# Fitting a two-helix binder against a glutaredoxin

A cysteine in an exposed loop, next to a proline, marks one edge of this binding site on a glutaredoxin domain-containing protein from Catonella. Our 75-residue minibinder meets the site with two helices. Every structure and outcome here is a prediction from modeled complexes, with nothing measured.

Target: MIMMYGTDLCPDCVAAKKALEENGIEYKYLNITDSLGSMKQFLKLRDTKDAFQDVRGSGTSIGIPALITSPTEITLDWEGYIRSQK

Starting binder: SFFMEDMDVDDVKDDSSFRKKVRLAFKMQFAAKAALKKMKKSGKKSAAEVKKRIKAAHKFMSKFLRKLKKFLDKQ

Here is the predicted structure of the unmutated complex.
């Protein structure tokens, strides 16, 4: 089961949740603005993982929604992930 | 792992003042982006000006998140 870090204040996160549900993809949602535990986990990943290198460097994105698709795989391309699961 | 993550969330829920500040920062970020996109669409601001202001908003949020991480790492 995949995990998604996000917040409902983010339109892309709302769209990603809807798309996952419409495609029958089970996921655990970790709301980073409603739980400091989820925020803490997200910021650790954002600071250390290669999936976030452009986010750290450019400042052009927050880095959500973020999908944890396996113990070792993170993607910010939620649309691409969903296409690959069809 | 689902229960472990939920227990971590429950363990930090008494931090309501920080949660309110975090929600406000994110709400302001996305409201500003939405307003700028509407101004671009209506012609009230150029595409270049909108891009510049959206980039500034992302830089502000990145600084806020860095400060928040430093605070949380000391917990």
């Amino acid at each position: 089961m995949i995990m998604m870090y996000g917040t409902d204040l983010c339109p892309d996160c709302v769209a990603a949740k809807k798309a996952l549900e419409e495609n029958g993809i089970e996921y655990k949602y970790l709301n980073i603005t409603d739980s400091l535990g989820s925020m803490k986990q997200f910021l650790k990943l954002r600071d250390t993982k290669d999936a976030f290198q452009d986010v750290r460097g450019s400042g052009t994105s927050i880095g959500i929604p973020a999908l944890i698709t396996s113990p070792t795989e993170i993607t910010l391309d939620w649309e691409g992930y969903i296409r690959s699961q069809k | 792992s689902f229960f472990m993550e939920d227990m971590d969330v429950d363990d930090v829920k008494d931090d309501s003042s920080f949660r309110k500040k975090v929600r406000l920062a994110f709400k302001m970020q996305f409201a500003a982006k939405a307003a700028l996109k509407k101004m671009k669409k209506s012609g009230k601001k150029s595409a270049a000006e909108v891009k510049k202001r959206i980039k500034a908003a992302h830089k502000f949020m990145s600084k806020f998140l860095r400060k928040l991480k430093k605070f949380l790492d000391k917990q």

Each design edits the working design, meaning the best binder so far.

## 1. F30L and H58A

Problem: Is this variant predicted to engage the target better than the starting binder?

Solution: No, it is far worse, with no reliable placement. In helix 1, binder Phe30 covered target Leu9, Cys10, Pro11 and Ile62. In helix 2, binder His58 hydrogen-bonded to target Thr60's backbone. Both replacements shed a ring, and either could be responsible.

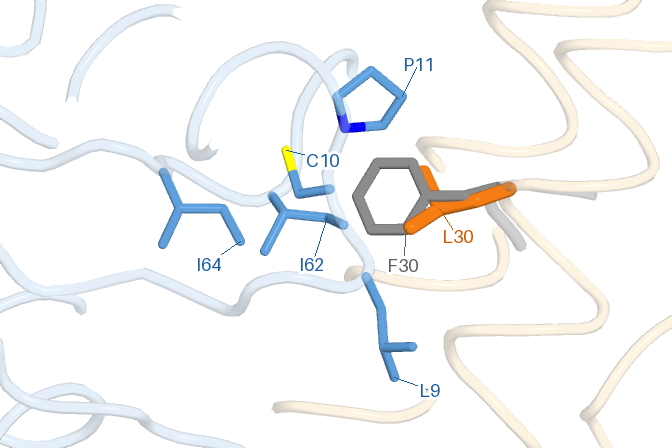
F30L beside target Leu9, Cys10 and Pro11, with the old side chain gray, the new one orange and target residues blue. These views use one predicted model apiece and draw its polar contacts as dashes; the text follows the consensus of the predictions, so the two can differ.

## 2. R19N and H58E

Problem: Do these edits help or hurt predicted binding?

Solution: They hurt. Binder Asn19, in helix 1, gains a hydrogen bond to target Asp34's backbone. Binder Glu58 still touches target Thr60 but loses histidine's hydrogen bond and its reach to Gly59 and Ser61, a plausible cost.

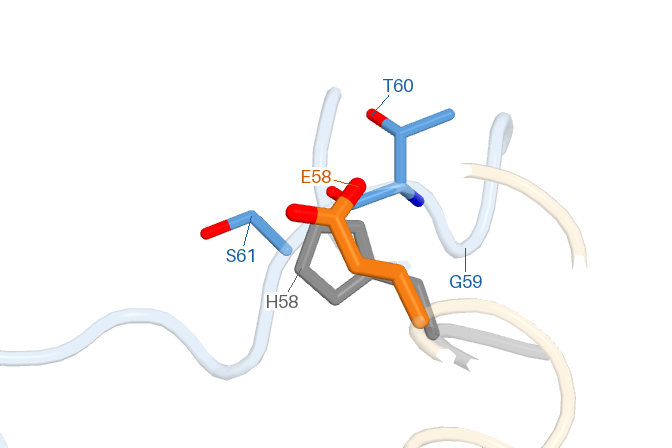
H58E beside target Gly59, Thr60 and Ser61.

## 3. V22T and S62N

Problem: Does this pair improve modeled binding?

Solution: Yes, and it becomes the working design. In helix 1, binder Thr22 keeps valine's shape while adding a hydroxyl that bonds to target Thr33's backbone. In helix 2, Ser62 hardly reached the target, whereas the longer Asn62 hydrogen-bonds to target Arg46 and Ser61's backbone. Both may contribute.

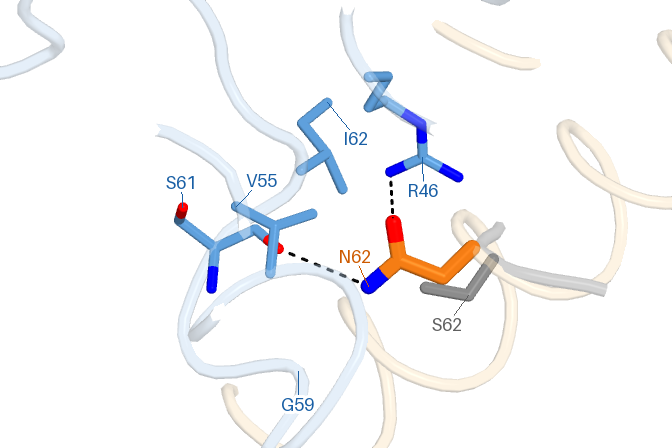
S62N near target Arg46, Ser61 and Ile62.

## 4. F18L and R23Y

Problem: Would the predictions prefer this variant to the working design?

Solution: No, they are about level, so the working design stays. In helix 1, binder Phe18 touched target Thr33, Ser35, Leu36 and Met39; leucine keeps only Leu36. Binder Tyr23 retains target Leu9 but forfeits the Asp34 salt bridge. New contacts elsewhere may compensate.

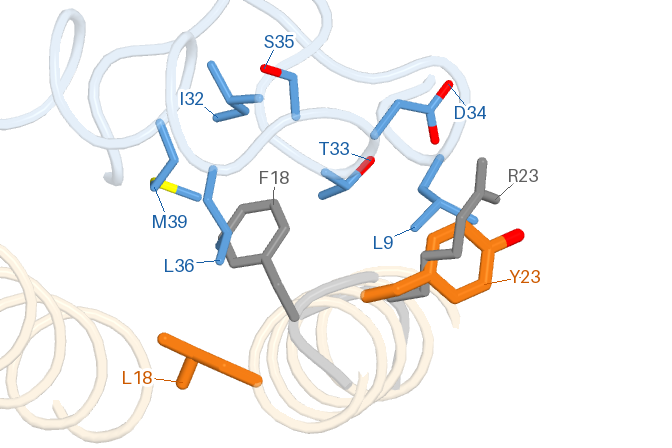
F18L and R23Y near target Leu9, Asp34 and Leu36.

## 5. N62Y and L65Y

Problem: Are these tyrosines expected to help or hurt binding?

Solution: They hurt badly, leaving no dependable model of the complex. Binder Leu65, in helix 2, nestled against target Met39, Leu43 and Arg46, beside Asn62's hydrogen bonds. Two bulky rings may overcrowd this patch.

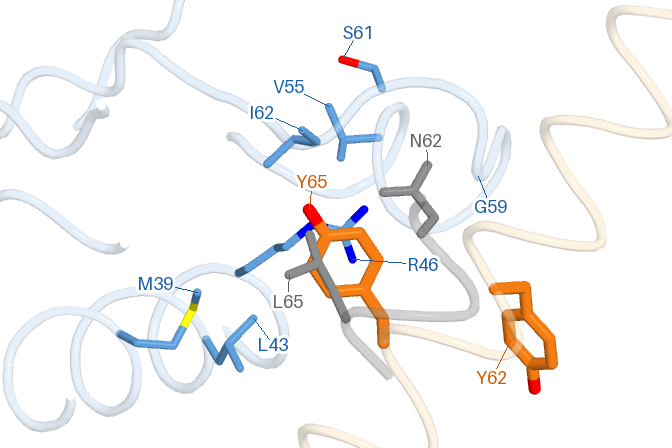
L65Y and N62Y near target Met39, Leu43 and Arg46.

## 6. R19I and M61H

Problem: Does predicted binding go up with these edits?

Solution: No, it falls sharply. Binder Ile19 cannot form the salt bridge Arg19 makes with target Asp34, and binder Thr22 loses its hydrogen bond. In helix 2, His61 still meets target Ile62, but its polar ring probably suits that greasy neighbor less than methionine did.

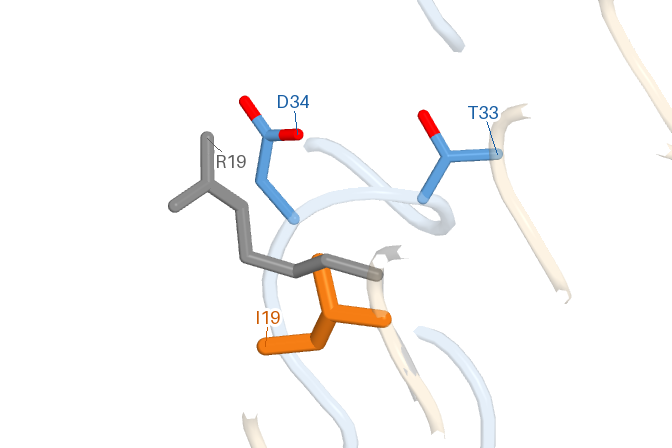
R19I beside target Thr33 and Asp34.

## 7. F30W and L65W

Problem: Would this variant be favored in the models?

Solution: No, it fares far worse and has no convincing placement. Tryptophan enlarges both the binder's ring at target Cys10 and its side chain against target Leu43. Either spot may lack room.

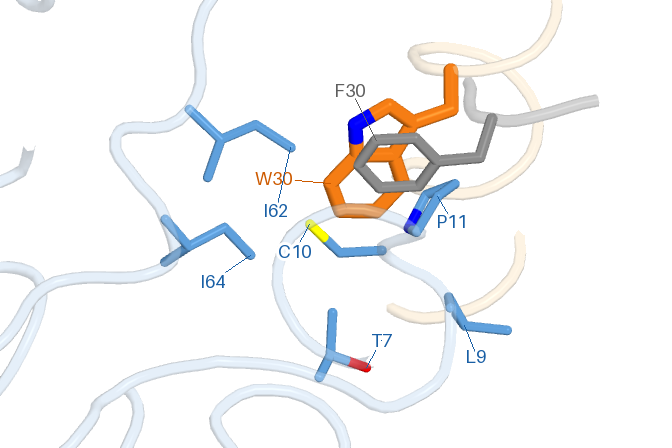
F30W near target Leu9, Cys10 and Pro11.

## 8. F18E and F30Q

Problem: What do these edits do to computed binding?

Solution: They weaken it greatly, and the binder's position becomes uncertain. Its phenylalanines covered target Leu36 and Met39 at one end and Leu9 and Pro11 at the other. Charged or polar replacements probably suit those oily surfaces poorly.

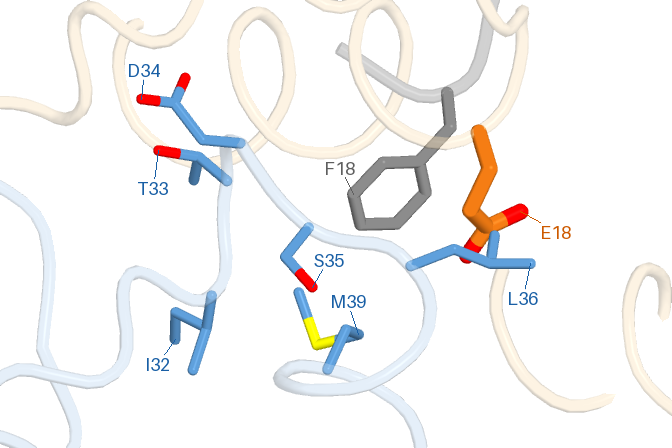
F18E near target Leu36 and Met39, with the variant laid onto the earlier design's pose.

## 9. R19N and L65Q

Problem: Is the binder predicted to bind better with this pair?

Solution: No, far worse, with no trustworthy pose. The binder gives up its charge at position 19, opposite target Asp34, and offers a polar amide to target Met39 and Leu43. R19N still docked in design 2, which casts suspicion on L65Q.

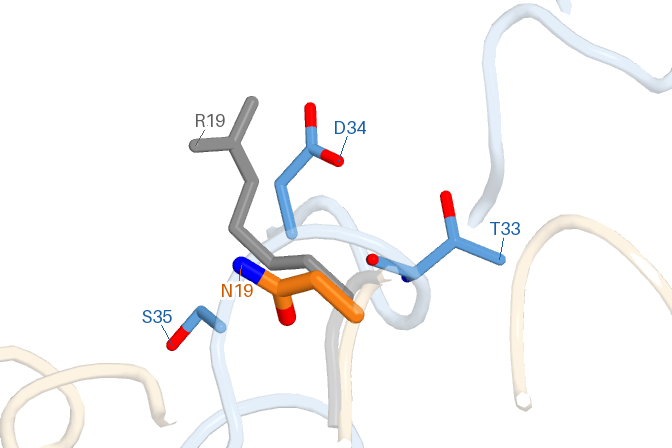
R19N near target Thr33, Asp34 and Ser35.

## 10. N62A and L65Q

Problem: Would the models choose this variant over the working design?

Solution: No, it falls far behind and cannot be placed reliably. Binder Ala62 has no side-chain group to hydrogen-bond with target Arg46, while Gln65 again replaces a hydrophobic contact with a polar group.

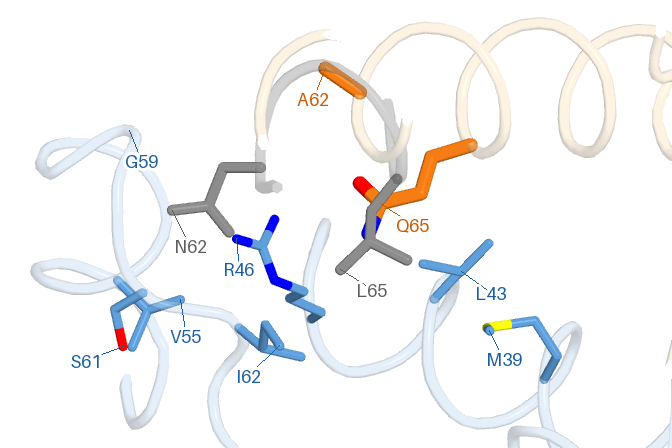
L65Q and N62A near target Leu43, Arg46 and Ser61.

## 11. Q29M and L65T

Problem: Do these edits aid or hinder modeled binding?

Solution: They hinder it. In helix 1, binder Met29 rests against target Ile62, which glutamine only grazed. Binder Thr65 keeps target Leu43 and hydrogen-bonds to Arg46, but loses Met39. The lost hydrophobic coverage may outweigh those gains.

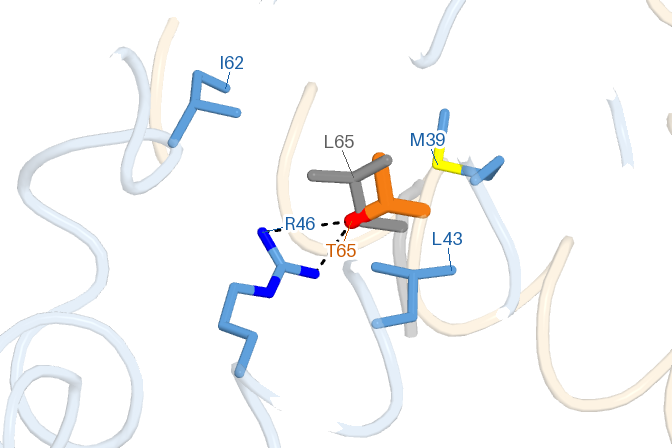
L65T near target Met39, Leu43 and Arg46.

## 12. V12L and R19S

Problem: Does this pair raise predicted affinity?

Solution: No, it lowers it. Binder position 12, in a loop, makes no lasting target contact either way. Binder Ser19 trades the salt bridge with target Asp34 for a bond to Thr33's backbone, while binder Thr22 loses its own bond there. That exchange is the likelier cause.

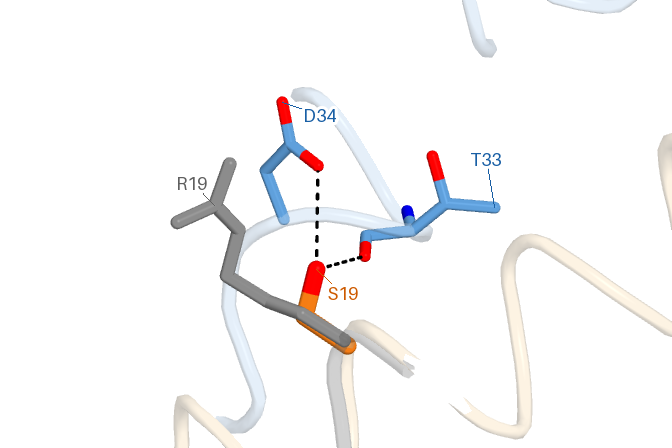
R19S beside target Thr33 and Asp34.

## 13. N62Q and L72D

Problem: Is this variant expected to beat the working design?

Solution: No, it is far worse. Binder Gln62, one carbon longer, loses asparagine's hydrogen bonds and only brushes target Arg46. Along helix 2, Asp72 gains a salt bridge to target Lys40 but abandons leucine's contact with target Leu36.

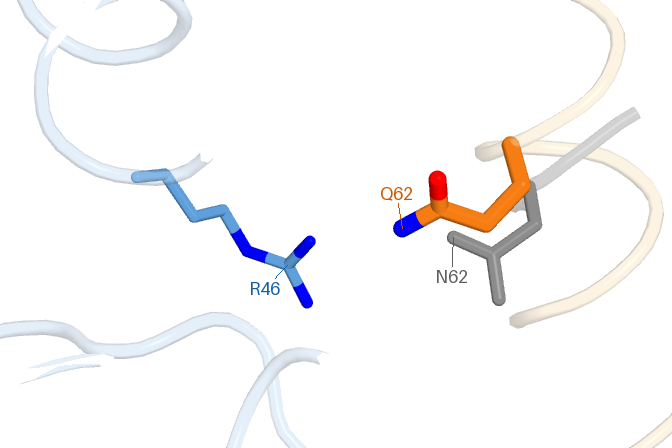
N62Q near target Arg46, with the old binder laid onto the new pose.

## 14. T22I and N62S

Problem: Do these edits help or harm computed binding?

Solution: They harm it. Binder Ile22 touches target Thr33 without a hydroxyl to bond with, and binder Ser62 falls short of bonding to target Arg46 or Ser61. This supports the polar reading of design 3, without separating the two positions.

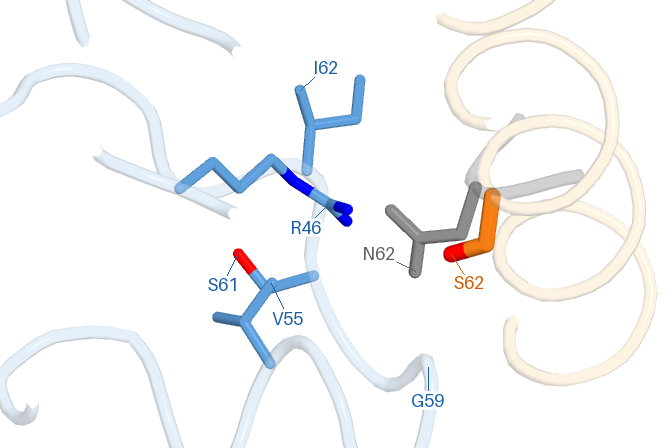
N62S near target Arg46, Gly59 and Ser61.

## 15. F18L and L65P

Problem: Does modeled binding get stronger with this pair?

Solution: No, it gets much weaker, with no credible docked arrangement. F18L trims the binder's ring near target Leu36 but was tolerated in design 4. Proline is the likelier culprit, since it can disrupt helix 2 where it faces target Leu43.

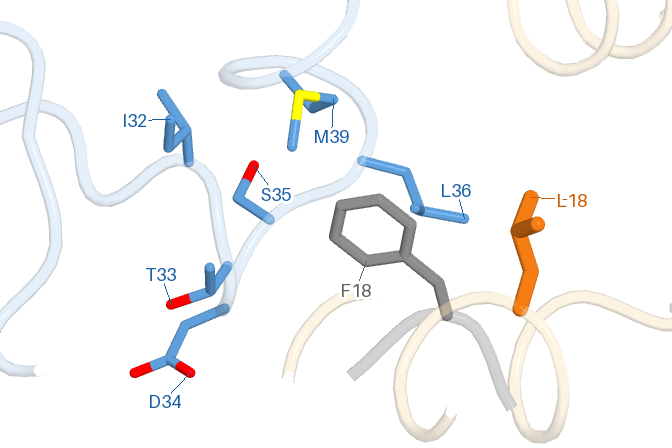
F18L near target Thr33, Leu36 and Met39.

## 16. Q29M and F30Y

Problem: Would the predictions favor this variant over the working design?

Solution: Yes, and both edits are kept. Binder Tyr30 preserves the aromatic cover on target Leu9, Cys10 and Pro11. It gives up target Ile62, which binder Met29 now contacts. Binder Asn62 also gains a bond to target Gly59's backbone. Q29M appeared in the weaker design 11 too, so neither edit earns sole credit.

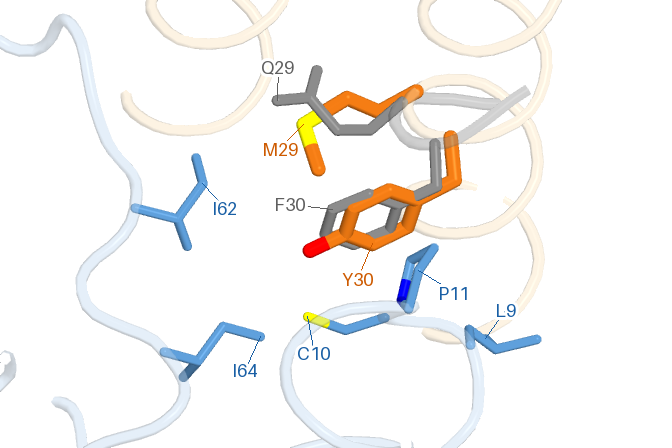
F30Y and Q29M near target Cys10, Pro11 and Ile62.

## What this target wants

The best design carries V22T, Q29M, F30Y and S62N. It has a confidently modeled interface and is predicted to bind far better than the start.

Final binder: SFFMEDMDVDDVKDDSSFRKKTRLAFKMMYAAKAALKKMKKSGKKSAAEVKKRIKAAHKFMNKFLRKLKKFLDKQ

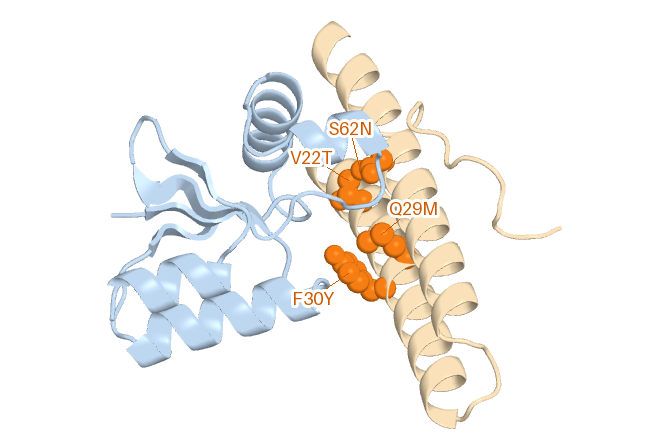
The final complex, with the target pale blue, the binder pale orange and side chains changed from the start as orange spheres.

On binder helix 1, the predictions favor tyrosine or phenylalanine at 30, over target Cys10 and Pro11, and methionine at 29 alongside the tyrosine. Thr22 offers a hydroxyl to the target's backbone, and Arg19 pairs with target Asp34. Phe26, never edited, covers target Leu9 and Thr33, while positions 18 and 23 appear more forgiving.

On helix 2, they favor His58 and Asn62 for hydrogen bonds to the target's Gly59–Ser61 loop and Arg46. Met61, Leu65, Leu68 and Leu72 supply hydrophobic contact, and the unedited Lys69 pairs with target Asp47.

Avoid bulky, polar or helix-breaking residues at binder position 65, losing Arg19's charge, and shortening or lengthening Asn62. Because edits came in pairs, these are inferred preferences, but the predictions consistently favor adding polar contacts while keeping the hydrophobic fit.